Side chain by side chain along a DJ-1 family protein

A phenylalanine presents its aromatic ring from a helix of the target, a DJ-1 family protein from Eubacteriales. A glutamine lies one turn away, and a loop rich in charged residues runs nearby. This patch was the site for a 63-residue minibinder that faced it with two helices.

Target sequence: MKMLMLFSDGFEEIEAAAPIDLLRRAGVSVETCSITENSTLTGAHGIPFGADSVLPQEIDTAKAEALAASYDGLLLPGGQPNAGTLCGDTRVLQIVQAFFAADKITAAICAAPCVFERAGILTDKKATSYPGCIDPASCAEYRQDRVVRDGTVITSRAAGTAIDFGLEILRGLGLAEQAESVRAQILY

Starting binder: SEEIRYRIRILEGEIERNQGELKRLIEEGADPGEIRVTAYAIVIAKAMAKKLKKELREVEAAQ

Here is the predicted structure of the unmutated complex.
Amino acid sequence: MKMLMLFSDGFEEIEAAAPIDLLRRAGVSVETCSITENSTLTGAHGIPFGADSVLPQEIDTAKAEALAASYDGLLLPGGQPNAGTLCGDTRVLQIVQAFFAADKITAAICAAPCVFERAGILTDKKATSYPGCIDPASCAEYRQDRVVRDGTVITSRAAGTAIDFGLEILRGLGLAEQAESVRAQILY
Amino acid sequence: SEEIRYRIRILEGEIERNQGELKRLIEEGADPGEIRVTAYAIVIAKAMAKKLKKELREVEAAQ
Repeated sequence: MKMLMLFSDGFEEIEAAAPIDLLRRAGVSVETCSITENSTLTGAHGIPFGADSVLPQEIDTAKAEALAASYDGLLLPGGQPNAGTLCGDTRVLQIVQAFFAADKITAAICAAPCVFERAGILTDKKATSYPGCIDPASCAEYRQDRVVRDGTVITSRAAGTAIDFGLEILRGLGLAEQAESVRAQILY
Repeated sequence: SEEIRYRIRILEGEIERNQGELKRLIEEGADPGEIRVTAYAIVIAKAMAKKLKKELREVEAAQ
């Protein structure tokens, strides 16, 4: 199984690192992809991450669909300005739409659910976010749970819920037994 | 079933707004990415509405 993470400068370090770590403990591959021209990105609190790849400058519908076919899910960390940059990037929006249309996992935490809102995938979904980061009317039911999974859409609230978020992605991938094993292994 | 009807109405409004926005973007020669995102949002909303309309028929048939 393989996940794609999209991020840019100002990503929230905990929200990126926690799901990557938990997924890899369960044997899920995670490719980290910079949406900028640089493969080294600096987090909102100053920690540099090296991305595995850089997103192509041009993404059309066919390329977005090819990406969705190559992965089992998409992961978006929060943090500012990262979340705003993701939300304003039509390549990212096209990729989110393609993953959703292909019934692949789409997971976003903190401010990053704004990307799902703008992509138009929340309309009939239960969802959450950092308070104030999406309009509650943009989804079927805005929740304040630490993590919300509705079908293939997974949302969570903040750095403090990043472990719940990573474990729920595993459950959404059909790896509930592995999620419980990882939870116990990290003493959560 | 009133919840399902409400969701369908929301989606139909969304489709209509996006169809208007798509026409505007094409006429203005907007960025191709913006045109593609708006067009795909219509496809997604139509698929959601179709699924809900099927669900509504099944719920009402069981009553």

Every structure here, and every gain or loss in binding, is a computational estimate rather than a measurement. Each step mutated the best design so far, called the reference, and mutations were carried forward only if the variant ranked higher.

Step 1 was Y40->A in binder helix 2, where the tyrosine lay against target T61, Q97 and A101 and hydrogen-bonded to E65. With this mutation, the design was predicted to rank far below the reference. Alanine reached only Q97, and was perhaps too small to cover this part of the surface.

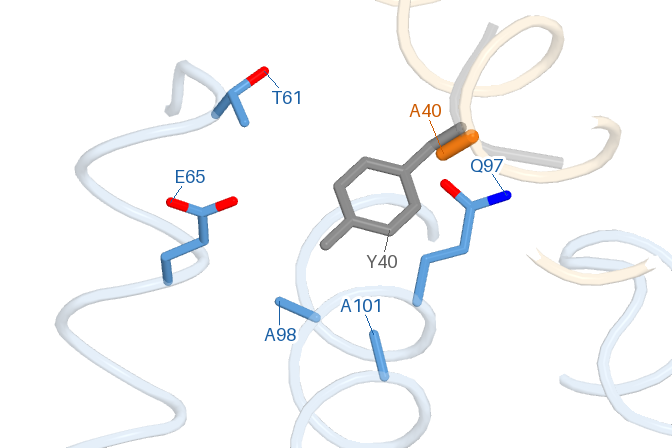
Y40->A, with the old side chain in gray, the new one in orange, and target T61, E65, Q97, A98 and A101 in blue. Each close-up shows one of several predicted models, with close polar atoms joined by dashes; only those that persist from model to model count as bonds in the text.

Step 2, E34->L, replaced a helix 2 glutamate that formed a salt bridge with target R118. Under this mutation, predicted affinity moved sharply downward. The binder could no longer be placed reliably, so any explanation is tentative, but leucine offers no charge to complement the arginine.

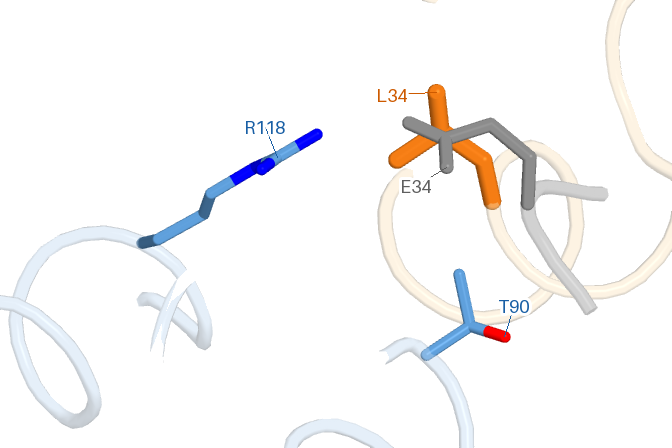
E34->L beside target T90 and R118.

Step 3 was M48->R, farther along helix 2, where methionine rested on target F100, I121 and D124. There was reason to expect stronger binding, and the variant became the reference. Arginine stayed against F100 and formed a salt bridge with D124, which plausibly outweighed its closeness to the target's positive K125. Binder R7 also shifted from target A140 to D124, hydrogen-bonding to its backbone and approaching K126.

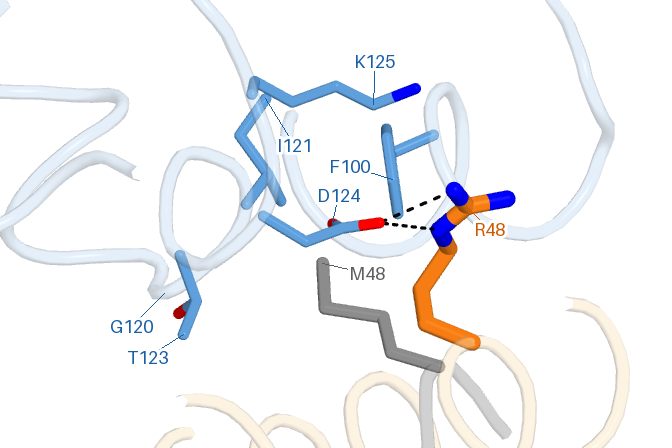
M48->R among target F100, I121, D124 and K125.

Step 4, E14->T, changed a helix 1 glutamate that leaned on target T123. With threonine there, the design ranked below the reference in predicted binding. The new side chain also touched T123, so the contacts left the drop unexplained.

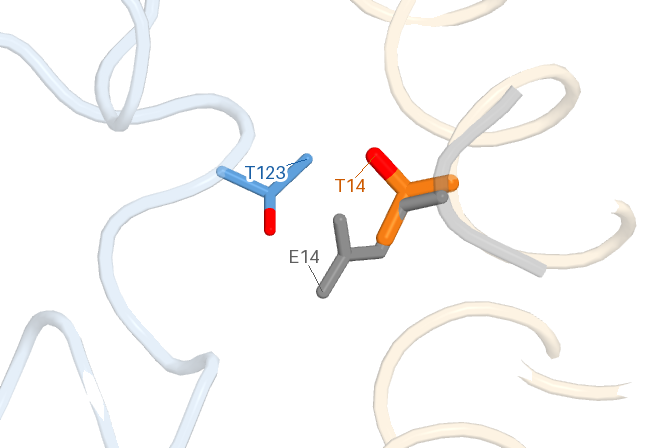
E14->T next to target T123.

Step 5 combined L11->T and R48->Y. The helix 1 leucine touched target T123 and D124, while the arginine met F100 and paired with D124. Under these mutations, computed affinity fell steeply. Threonine only grazed T123, tyrosine settled on T123 and D124, and binder R7 let go of D124. Losing the salt bridge or the leucine's packing could have been costly, but the effects were not separated.

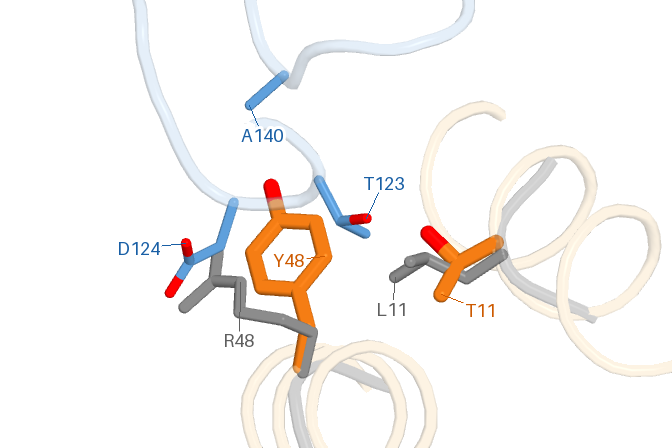
L11->T and R48->Y near target T123, D124 and A140, with the old binder laid onto the new pose.

Step 6 was E34->R. In the current reference, this glutamate only brushed target T90 and R118. The mutation was expected to make binding much weaker. Arginine kept a faint contact with T90, and binder R36 lost its hydrogen bond to target Q94. Together with the leucine result, this suggested that a negative charge near R118 helped even without a close salt bridge.

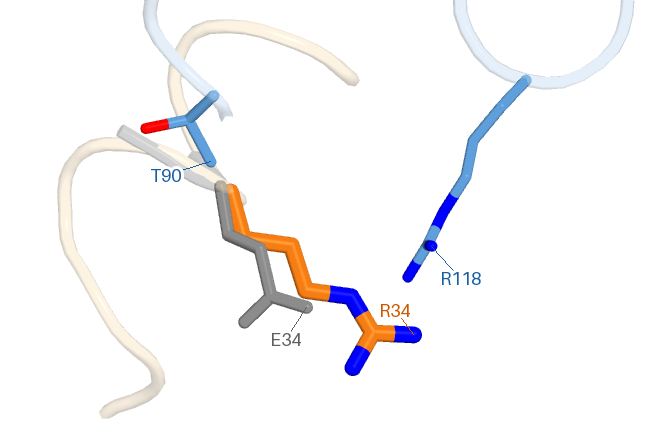
E34->R beside target T90 and R118.

Step 7, L52->M, altered a helix 2 leucine that sat against target D124. With methionine, the design was predicted to rank below the reference. The new residue hardly reached D124, perhaps because its flexible chain settled less snugly than branched leucine.

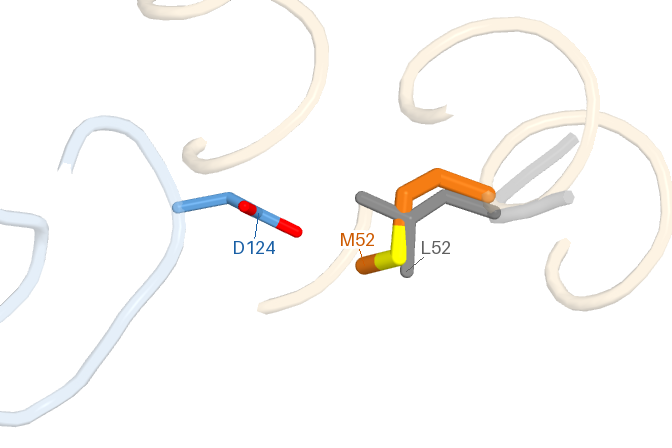
L52->M next to target D124.

Step 8 was K51->N, at a helix 2 lysine that made a salt bridge with target D103. Modelled affinity moved far downward. Asparagine found no lasting contact, and the hydrogen bonds from binder R36 to target Q94 and from binder Y40 to target E65 disappeared. A short, neutral side chain probably could not replace lysine's reach and charge.

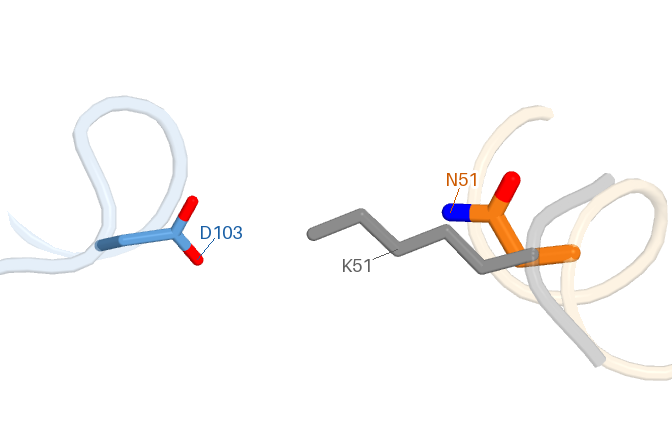
K51->N near target D103.

Step 9, G33->E, added a side chain where a helix 2 glycine skimmed target T90. There was reason to expect much weaker binding. Glutamate hydrogen-bonded to T90 but came close to target E58, and binder R36 lost its bond to target Q94. Repulsion between the acids may have cost more than the new bond returned.

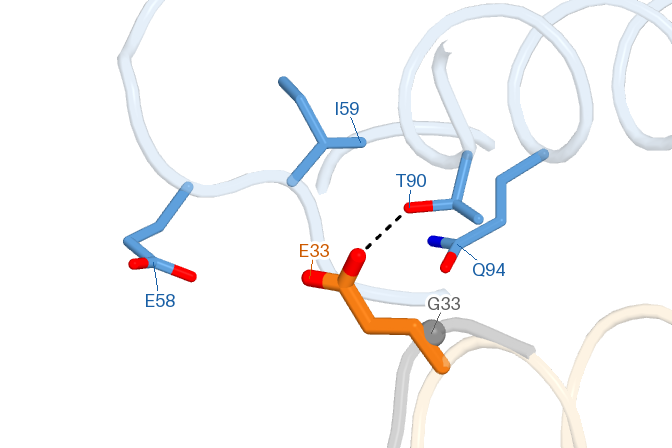
G33->E among target E58, I59, T90 and Q94.

Step 10 was E14->L, again at the glutamate resting on target T123. With leucine, the predicted ranking was far below the reference. Contact with T123 persisted, as it had with threonine, and gave no clear reason for the loss.

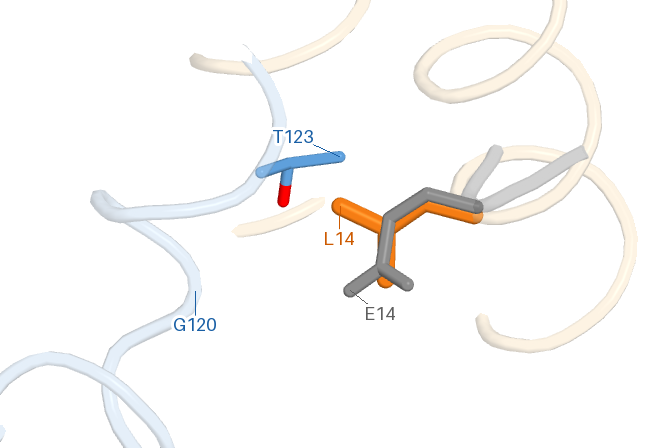
E14->L near target G120 and T123.

Step 11, I10->F, enlarged a helix 1 residue that touched target T123 and A140. Under this mutation, computed affinity dropped a long way. Phenylalanine kept the same partners and binder R48 gained packing against target D124. The ring may have fitted awkwardly, though the contacts did not show why.

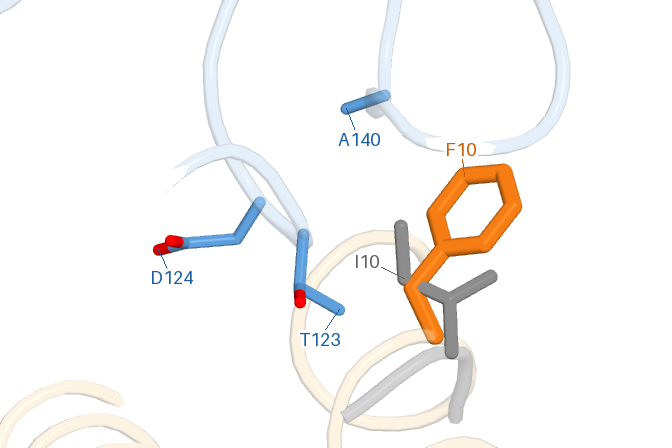
I10->F beside target T123, D124 and A140.

Step 12 paired R36->H with V37->Y in helix 2. The arginine hydrogen-bonded to target Q94, while the valine nestled against T90 and L93 and made a backbone hydrogen bond to Q97. The pair was expected to weaken binding greatly. No dependable bound arrangement emerged, and this step alone could not divide the blame.

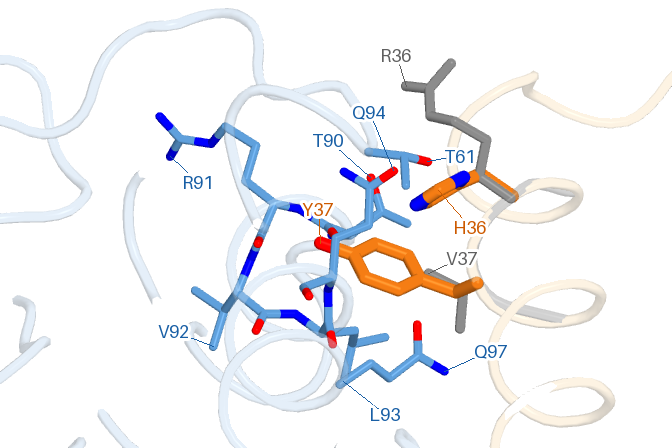
R36->H and V37->Y near target T90, L93, Q94 and Q97, with the variant laid onto the earlier design's pose.

Step 13, Y6->F, removed the hydroxyl from a helix 1 tyrosine lying on target A140. With this mutation, the design was predicted to rank below the reference. The ring still met A140, leaving the preference for tyrosine unexplained.

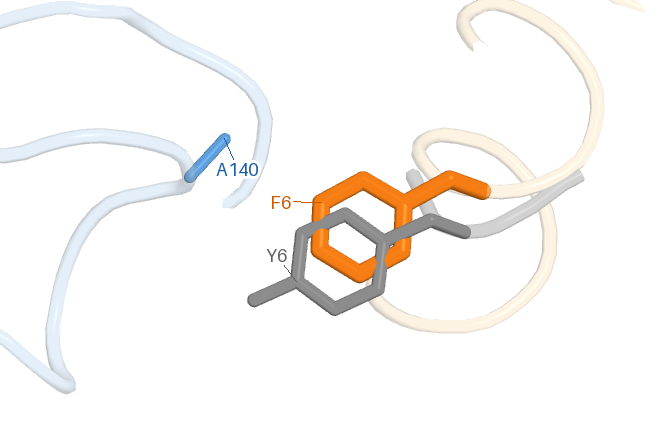
Y6->F next to target A140.

Step 14 joined L11->F with A41->S. The leucine contacted target T123 and D124, and the helix 2 alanine lightly touched Q97 and A119. Under the pair, modelled affinity moved downward. Phenylalanine kept leucine's partners and serine hydrogen-bonded to Q97, but binder R7 lost its hold on target D124. That also happened in step 5, hinting that L11 helped position R7, although neither step changed L11 alone.

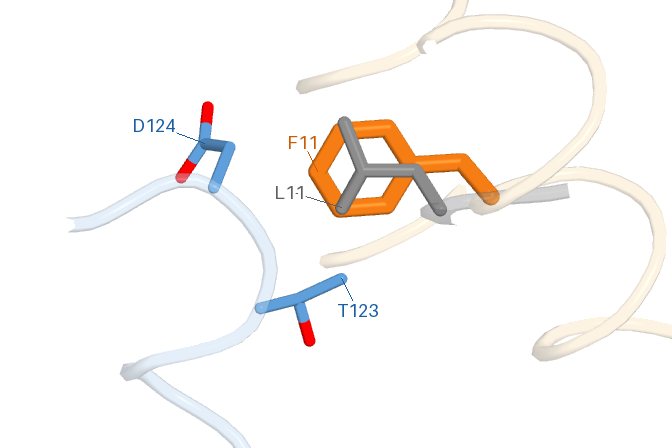
L11->F beside target T123 and D124.

Step 15 tried V37->Y by itself, at the valine seated by target T90, L93 and Q97. There was reason to expect far weaker binding. The binder adopted a different pose in which tyrosine had no stable partner, suggesting that the large ring did not suit valine's place.

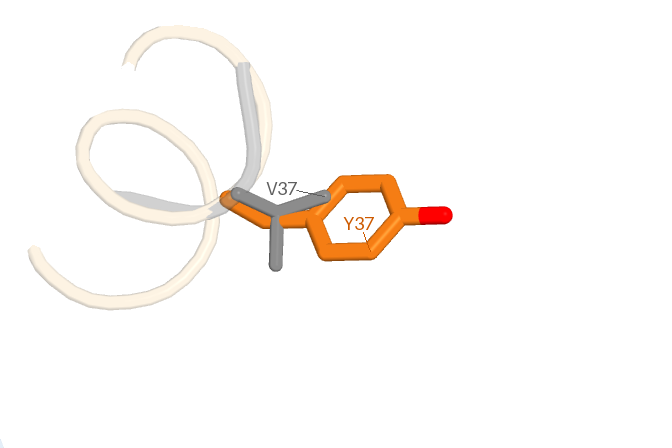
V37->Y, with the old binder laid onto the new pose and no target residue close enough to draw.

Step 16, V37->T, gave the same valine against target T90 and L93 a hydroxyl in place of a methyl. With threonine, the design ranked far below the reference in predicted binding. The pose changed and the new residue made no consistent contact. Since the two side chains are nearly the same shape, this spot probably required nonpolar character as well as fit.

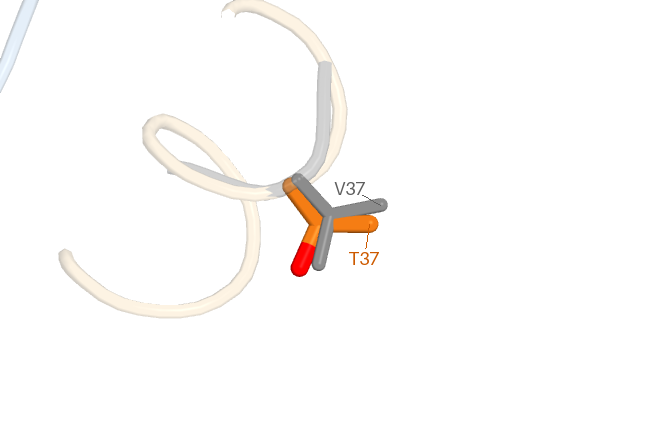
V37->T, with the old binder overlaid on the new pose and no target residue within drawing range.

Step 17 was D31->V in the binder's loop, where aspartate made glancing contact with target T90. Predicted affinity moved downward. Valine had no regular contact with the target. Aspartate often suits turns better than valine does, so the cost may have arisen within the binder.

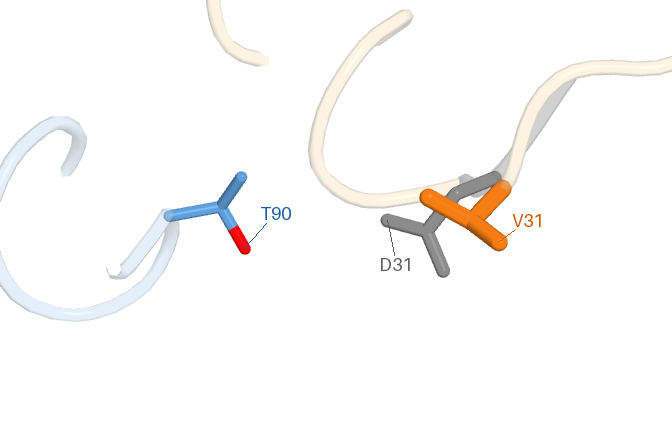
D31->V near target T90.

Step 18 combined E14->A and Y40->M. The glutamate touched target T123, while the tyrosine spanned T61, Q97 and A101 and hydrogen-bonded to E65. There was reason to expect stronger binding, and both mutations entered the reference. Alanine scarcely met T123 and methionine lay only against Q97, so the contacts did not explain the gain, and neither mutation could be credited alone. Tyrosine's hydrogen bond was evidently dispensable in this combination.

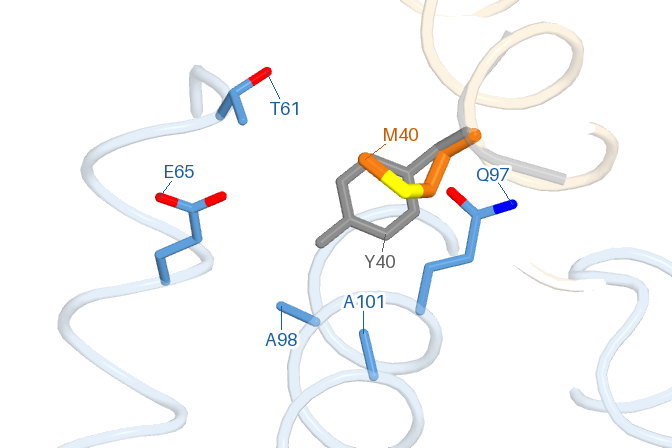
Y40->M among target T61, E65, Q97, A98 and A101.

The best design of the series carried E14->A, Y40->M and M48->R, and ranked far above the start in predicted binding, with a confidently modelled interface.

Final binder: SEEIRYRIRILEGAIERNQGELKRLIEEGADPGEIRVTAMAIVIAKARAKKLKKELREVEAAQ

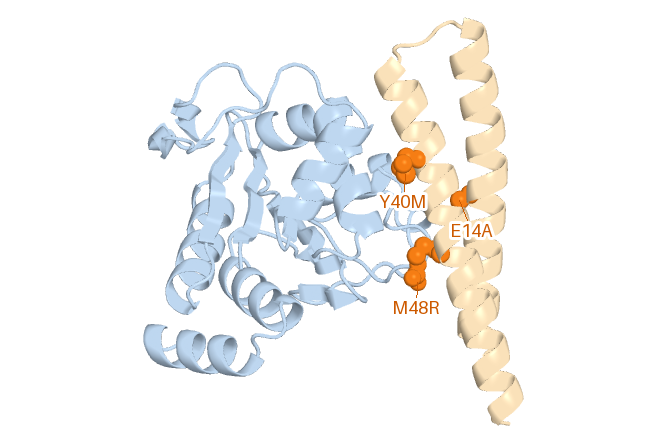
The whole final complex, with the target in pale blue, the binder in pale orange and the side chains that differ from the start as orange spheres.

For this target, the predictions favored a binder helix laid along target L93, Q97 and F100. On the binder, that meant a compact, nonpolar valine at 37, isoleucine at 44, and R36 reaching target Q94. Methionine served at binder position 40 when paired with alanine at 14. At 48 they favored arginine, long enough to lie on target F100 and charged to pair with D124. Binder Y6, R7, I10, L11 and L52 covered the target's loops around T123, D124 and A140, with R7 also forming a salt bridge to D150.

At the binder's edges, the predictions favored keeping D31, E34 and K51, even though none was a prominent contact in the final model. They argued against an acid at 33 near target E58, a polar or bulky residue at 37, alanine at 40, phenylalanine at 10, and leucine or threonine at 14.